Side-chain replacements in a minibinder against a bacterial AbiEii/AbiGii family protein

A tryptophan, with its broad indole ring, was the most distinctive residue at the site examined here. It sat on a helix of the target, a bacterial nucleotidyl transferase of the AbiEii/AbiGii toxin family, and the sequence used may represent just one domain of that protein. The binder was a helical miniprotein of 79 residues. All structures and outcomes below are computational predictions, and none came from an assay.

Target sequence: MQIVPLGQLYVGKICAALNRQHPRDLFDVKYLLQHEGISEKIIPGFLYCLLGSERPIFELLKPNFFDQRKAMELQFNGMTLEPFTYEEYDQTRINLIDLIKSNLTKEDKEFLLQFENATPVWKTYDYVNYPSIRWKFQNLEILKKNNPAKHSQIYMSLKDYIND

Starting binder sequence: GNIYIEILEEWIKALKKYGNEKVKKFYKKKTKKVKKALYKRAAYYEANYEDFSQEEMEEISDDKDKEVELIEEIERLIQ

Predicted starting complex, target first:
């Protein structure tokens, strides 16, 4: 439960920020990055999000940044003690991606590739007990079996990103 | 709608009301079949992620989170 006491709320916010890029979640992530810093407890949260997403890992790491100006106006403007501009929002999501990439160790990268290949060695990375990650692993096994060309494309995209 | 969510919710109600060994064995077989179908559907979404809008992907993800939750609950009730 090393994520639960410190990072459970923030894991959910990190995952939401990566997957749907909502301004409120990025505000919370900005606060996390500014005030908690980068700790050993946050890195497992990044990995959890990458492994458990409906999107391929490489797309989360090299995302298509959605235009969220309308969402920003509807959800956020004037609702916090501290101003949060669209420019700051945009920079925050860029910084999040850069931060994840810069904090992935060689071992983390190897595990991400193993997982995407549907051949994870769980021993060092005890993620198999998370339902969302078990489901994603089962999905990857089926994809690899039933559509190996598409699976190979997705795997090579991650491999190219990681080696770049 | 999502027919699997509706079905799984009904199965949870039945397991809570009539959770004897005969009922547990019956739903264990049904749950295995539903899990296989859901994994196959999820693999389809993975292969075709480019074909879905952001709004559609959010809906797919929300449905998956609920389906996982319901399946985990059923498996606890069957134990």

Each variant was compared with the parent, meaning the best design up to that point. The starting binder, which was the first parent, could not be placed on the target with confidence.

1. The first variant had leucine in place of Ile60, on the binder's third helix. With the parent's position uncertain, the isoleucine had no known partners on the target. The replacement was predicted to destabilize the complex. It moved a branch in the side chain without changing its size or hydrophobicity, and the variant remained too poorly placed to show why that mattered.

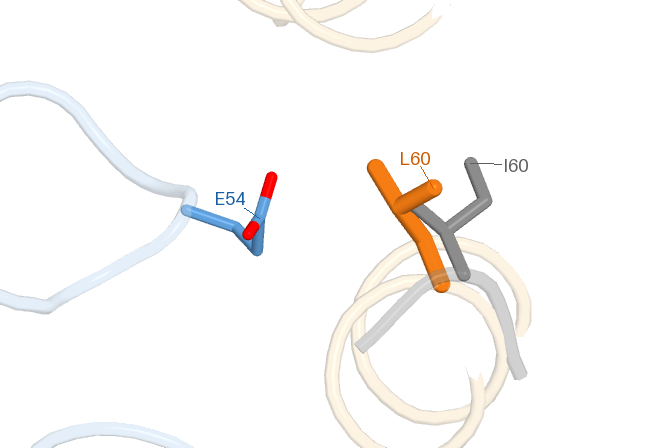
Leucine in place of binder Ile60 near target Glu54, with the old side chain in gray, the new one in orange and target residues in blue, as in the other close-ups. Dashes in these pictures mark polar contacts in a single prediction; the discussion ignores those that don't recur across predictions.

2. One position along, phenylalanine was introduced in place of Ser61, whose contacts were likewise undefined. This was computed to be unfavorable. An aromatic ring needs far more room than a serine hydroxyl, but no dependable binding geometry emerged in which to look for crowding.

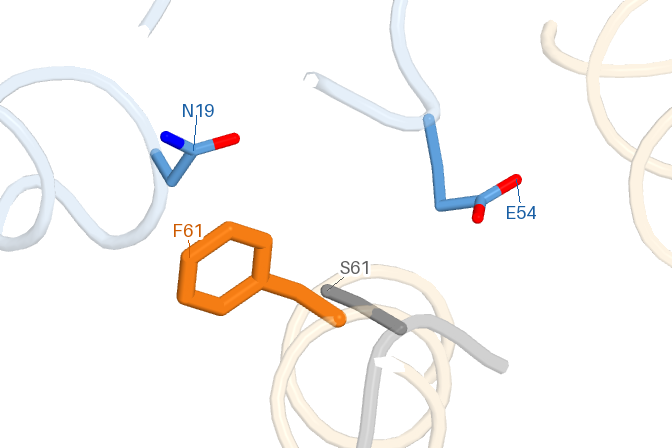
Phenylalanine in place of binder Ser61, with target Asn19 and Glu54.

3. On the binder's second helix, glutamine was tried in place of Glu50, which had no assignable target contact. The prediction was a less stable complex. The amide preserved the length of the side chain while removing its charge, and the binder's location stayed unresolved.

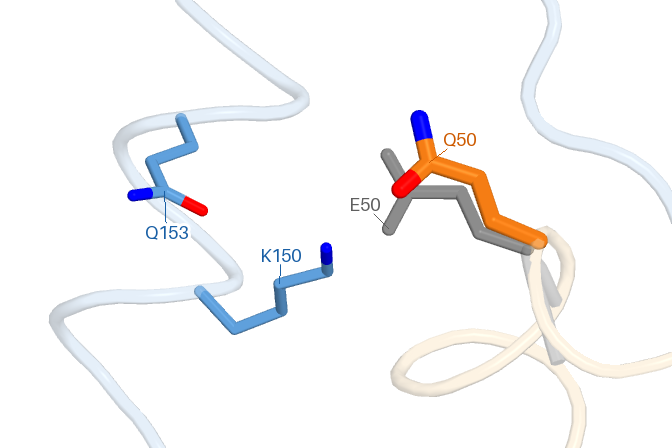
Glutamine in place of binder Glu50, with target Lys150 and Gln153.

4. The next variant put aspartate in place of the same Glu50, again with no established partner. It too was computed to be unfavorable, and its placement was uncertain. Here the charge was kept and the reach shortened. Glutamate favors helices more than either substitute does, which may have contributed, but no contact explained either result.

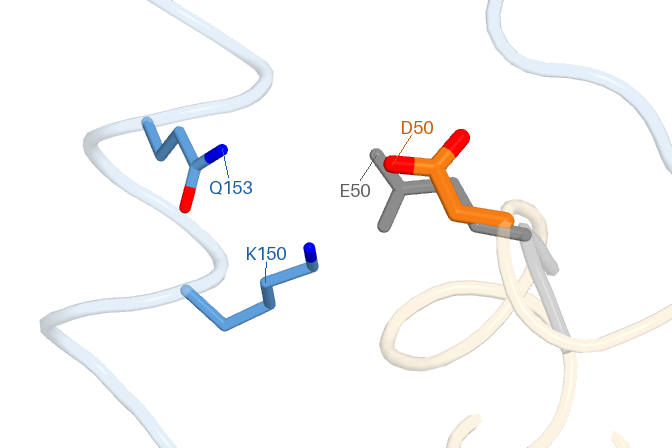
Aspartate in place of binder Glu50, with target Lys150 and Gln153.

5. Glutamine was placed at the neighboring position on the second helix, in place of Tyr49. What the tyrosine touched in the parent could not be determined. The replacement was predicted to destabilize the complex. It gave up a broad aromatic surface for a flexible polar one, though the model was too uncertain to tie the outcome to any lost packing.

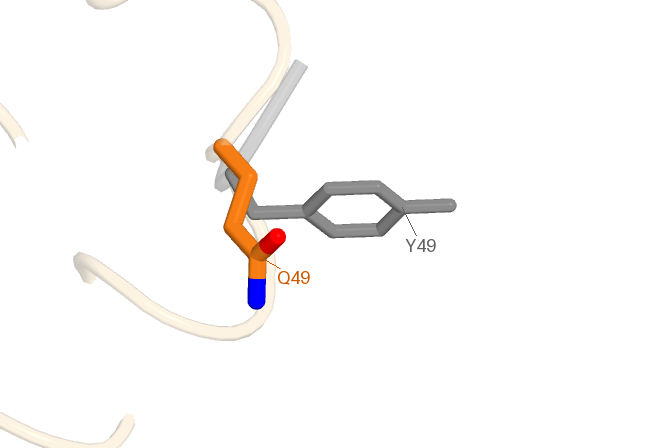
Glutamine in place of binder Tyr49, with the old binder overlaid on the new pose and no target residue near enough to draw.

6. Isoleucine in place of Leu38 altered a second-helix residue whose role was still undefined. The computed effect was unfavorable, and the binder again lacked a reliable position. Isoleucine branches close to the backbone and suits helices less well than leucine, so a cost in local shape was possible.

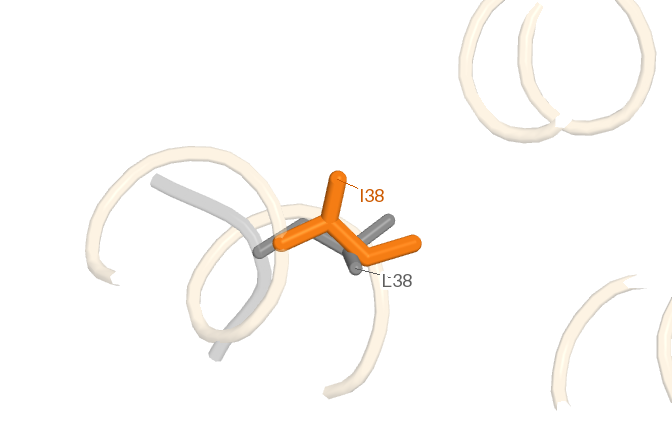
Isoleucine in place of binder Leu38, with the old binder overlaid on the new pose and no target residue close enough to show.

7. Leucine was tested in place of Ala47, also on the second helix and also without known contacts. A destabilized complex was predicted. The added hydrophobic bulk did not settle the binder onto the target, and the cause of the decline remained unclear.

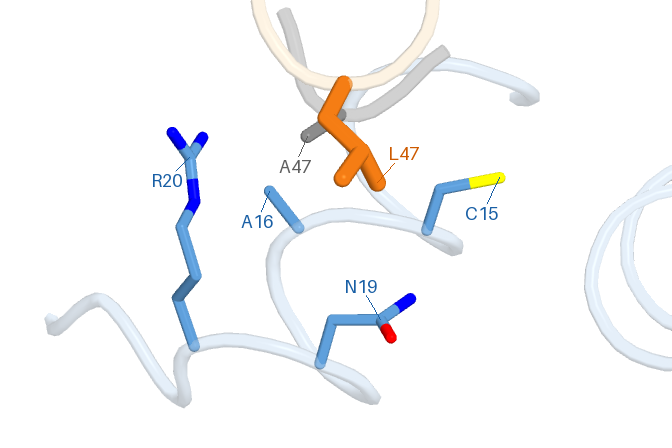
Leucine in place of binder Ala47, with the old binder overlaid on the new pose, beside target Cys15, Ala16, Asn19 and Arg20.

8. Back on the third helix, alanine was used in place of Met57, for which no partners could yet be named. This was computed to be unfavorable. Trimming methionine to a methyl group removes most of its packing surface, a plausible cost that the uncertain geometry could not confirm.

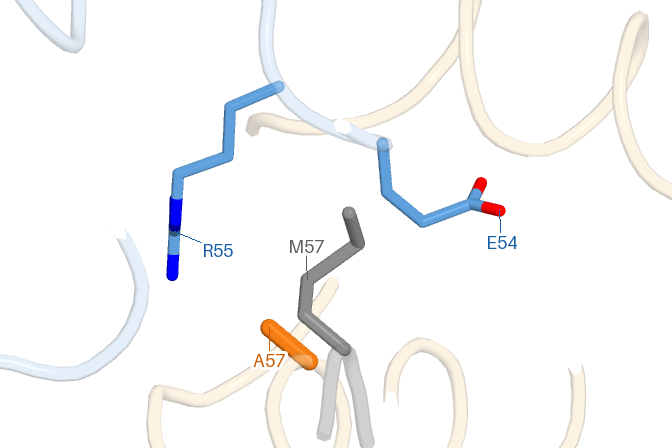
Alanine in place of binder Met57, with target Glu54 and Arg55.

9. Aspartate in place of Glu46 drew an acidic group closer to the backbone of the second helix. The glutamate's surroundings on the target were unknown. The variant was predicted to destabilize the complex and offered no trustworthy contacts to explain it. The starting binder therefore remained the parent.

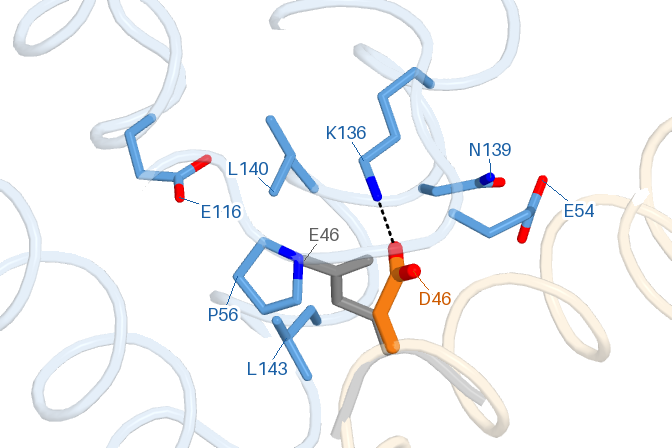
Aspartate in place of binder Glu46, with target Glu54, Pro56, Glu116, Lys136, Asn139, Leu140 and Leu143.

10. Leucine was introduced in place of Tyr39, another second-helix residue with undetermined contacts. The replacement was predicted to stabilize the complex, and the binder now took up a well-defined position. Leu39 lay against target Trp135 and Gln138. A nonpolar side chain probably suited the indole and the hydrocarbon part of the glutamine better than one tipped with a hydroxyl, which is costly to bury without a hydrogen-bond partner. This variant became the parent.

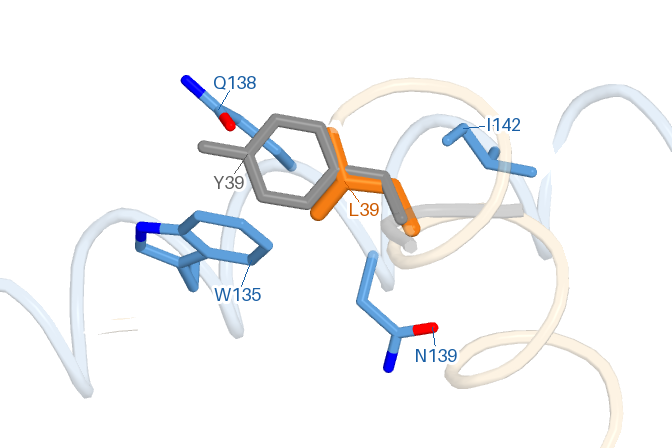
Leucine in place of binder Tyr39, with target Trp135, Gln138, Asn139 and Ile142.

11. The next variant carried alanine in place of Glu72, on the third helix. In the parent, this glutamate rested on target Pro131 and formed a salt bridge with target Arg134. The replacement was computed to be strongly unfavorable, and the binder lost its defined placement. Alanine has neither the charge to pair with arginine nor the reach to cover as much of the proline, so the glutamate had probably anchored this end of the interface.

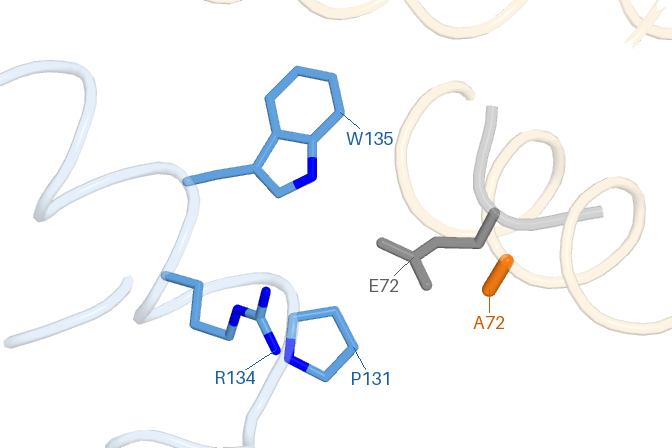
Alanine in place of binder Glu72, with target Pro131, Arg134 and Trp135.

12. Phenylalanine was tried in place of Leu39, which touched target Trp135 and Gln138. The predicted stability of the complex was essentially unchanged. The ring kept both contacts and also reached target Ile142. Elsewhere, binder Glu46 gained packing against target Leu140, while binder Lys64 lost its salt bridge to target Glu54, and these shifts may have canceled out. Since phenylalanine matched leucine, the original tyrosine's drawback was more likely its hydroxyl than its ring. The parent kept Leu39.

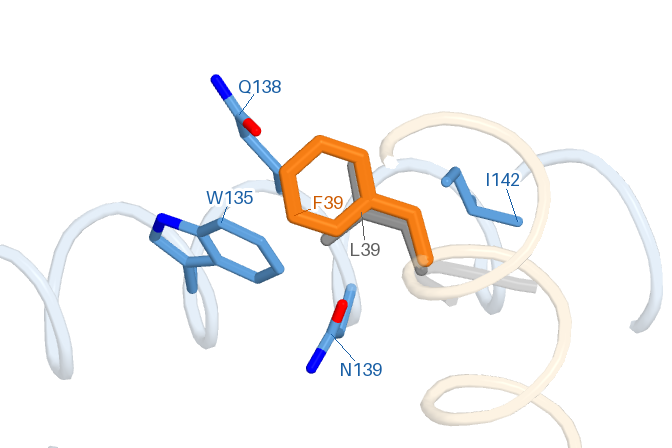
Phenylalanine in place of binder Leu39, with target Trp135, Gln138, Asn139 and Ile142.

13. Leucine was placed on the third helix in place of Met57, which in the current parent lay along Glu54 and Arg55 of a target loop. This was predicted to destabilize the complex severely, and the binder could no longer be located reliably. Leucine is similarly hydrophobic but shorter and branched. Taken with the earlier alanine variant, the result suggested that methionine's long, pliable chain was needed to follow the hydrocarbon stems of these charged target residues.

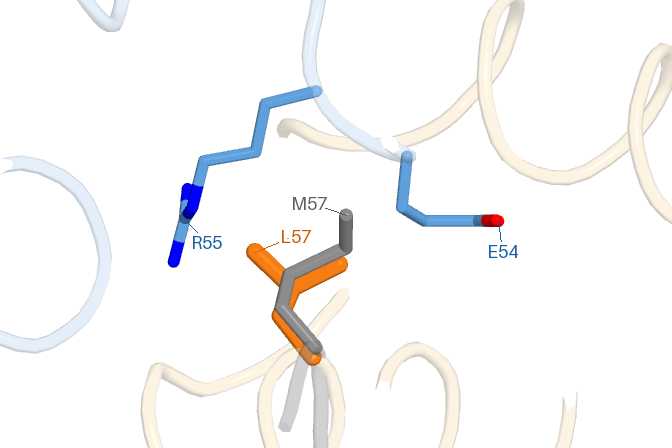
Leucine in place of binder Met57, with target Glu54 and Arg55.

14. Phenylalanine in place of Leu38 enlarged a second-helix side chain that contacted target Trp135. The change was computed to be unfavorable, and the variant's placement became uncertain. Isoleucine had also fared worse than leucine here, so hydrophobicity alone seemed insufficient. The space beside the indole probably favored leucine's particular shape over either a rigid ring or a branch near the backbone.

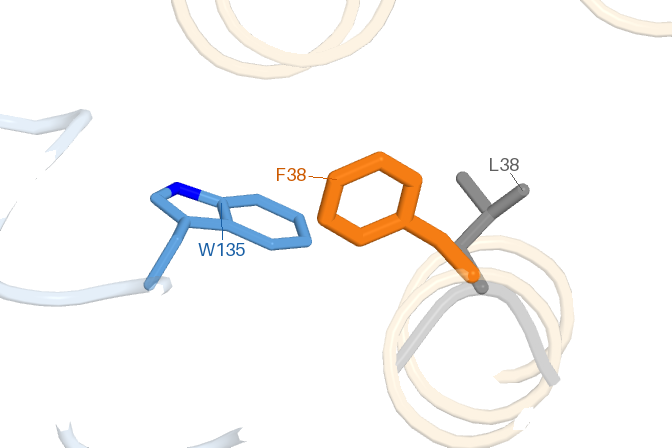
Phenylalanine in place of binder Leu38, with target Trp135.

15. Tyrosine was introduced in place of Glu46, on the second helix. The glutamate formed a salt bridge with target Lys136 and touched target Leu143, but it also sat near the like charge of target Glu116. The replacement was predicted to stabilize the complex greatly. Tyr46 packed against the target's loop residues Glu54, Arg55 and Pro56 and its helical residues Glu116, Lys136, Leu140, Leu143 and Ile154, and it made a hydrogen bond to Glu116. The ring apparently filled a partly hydrophobic pocket while the hydroxyl turned a repulsive neighbor into a partner, outweighing the lost salt bridge. Aspartate, tried earlier, had kept the charge and offered even less surface. This variant became the parent, with Leu39 retained.

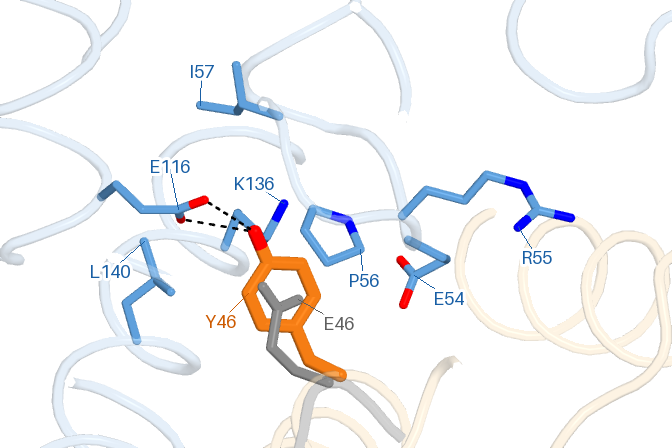
Tyrosine in place of binder Glu46, with target Glu54, Arg55, Pro56, Ile57, Glu116, Lys136 and Leu140.

16. Tyrosine was tested in place of Thr31, a residue earlier in the second helix that made no consistent contact with the target. This was computed to be favorable. The tyrosine made no lasting contact either, so the interface did not explain the gain. An effect within the binder, such as better packing between its helices, was one possibility. The replacement was kept.

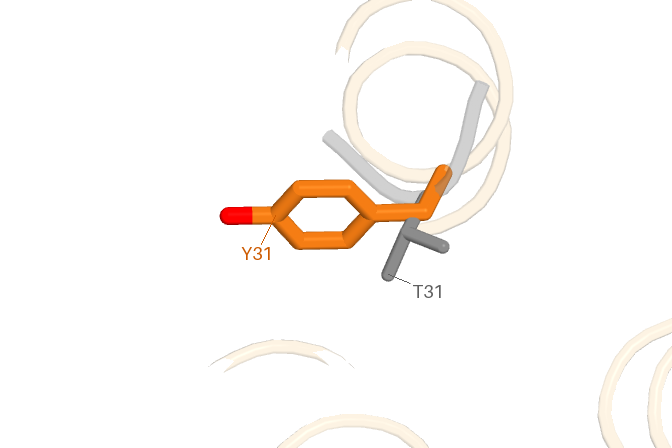
Tyrosine in place of binder Thr31, with no target residue near enough to draw.

The best design overall was variant 16, with tyrosine in place of Thr31, leucine in place of Tyr39 and tyrosine in place of Glu46. Its complex was predicted to be far more stable than that of the starting binder, and its interface was modelled with confidence.

Final binder sequence: GNIYIEILEEWIKALKKYGNEKVKKFYKKKYKKVKKALLKRAAYYYANYEDFSQEEMEEISDDKDKEVELIEEIERLIQ

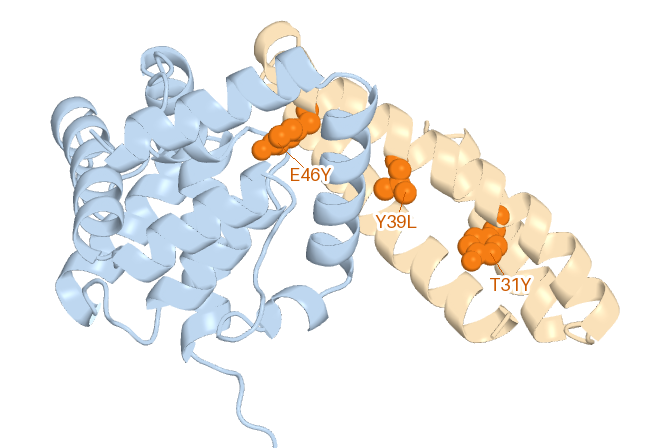
The whole final complex, with the target in pale blue, the binder in pale orange and the side chains that differ from the start as orange spheres.

For this target, the predictions favored a binder that covered Trp135 and filled the nearby pocket. Binder Lys35, Leu38, Leu39, Lys64, Val68 and Ile71 surrounded that tryptophan, with leucine preferred at position 38 and either leucine or phenylalanine at 39. Position 46 favored tyrosine, whose ring met target Pro56, Leu140, Leu143 and Ile154 and whose hydroxyl could bond to target Glu116. Beside it, binder Tyr49 lay on target Pro56, Phe58, Glu59 and Ile154, and the backbone of binder Ala43 formed a hydrogen bond with target Asn139.

On the third helix, the predictions favored flexible methionine at position 57 against target Glu54 and Arg55, and glutamate at 72 against target Arg134. Binder Lys64 paired with target Glu54 and binder Glu58 hydrogen-bonded to target His22, although neither binder position was varied. The choices to avoid, by these predictions, were an acid at position 46, tyrosine at 39, isoleucine or phenylalanine at 38, alanine or leucine at 57, and alanine at 72.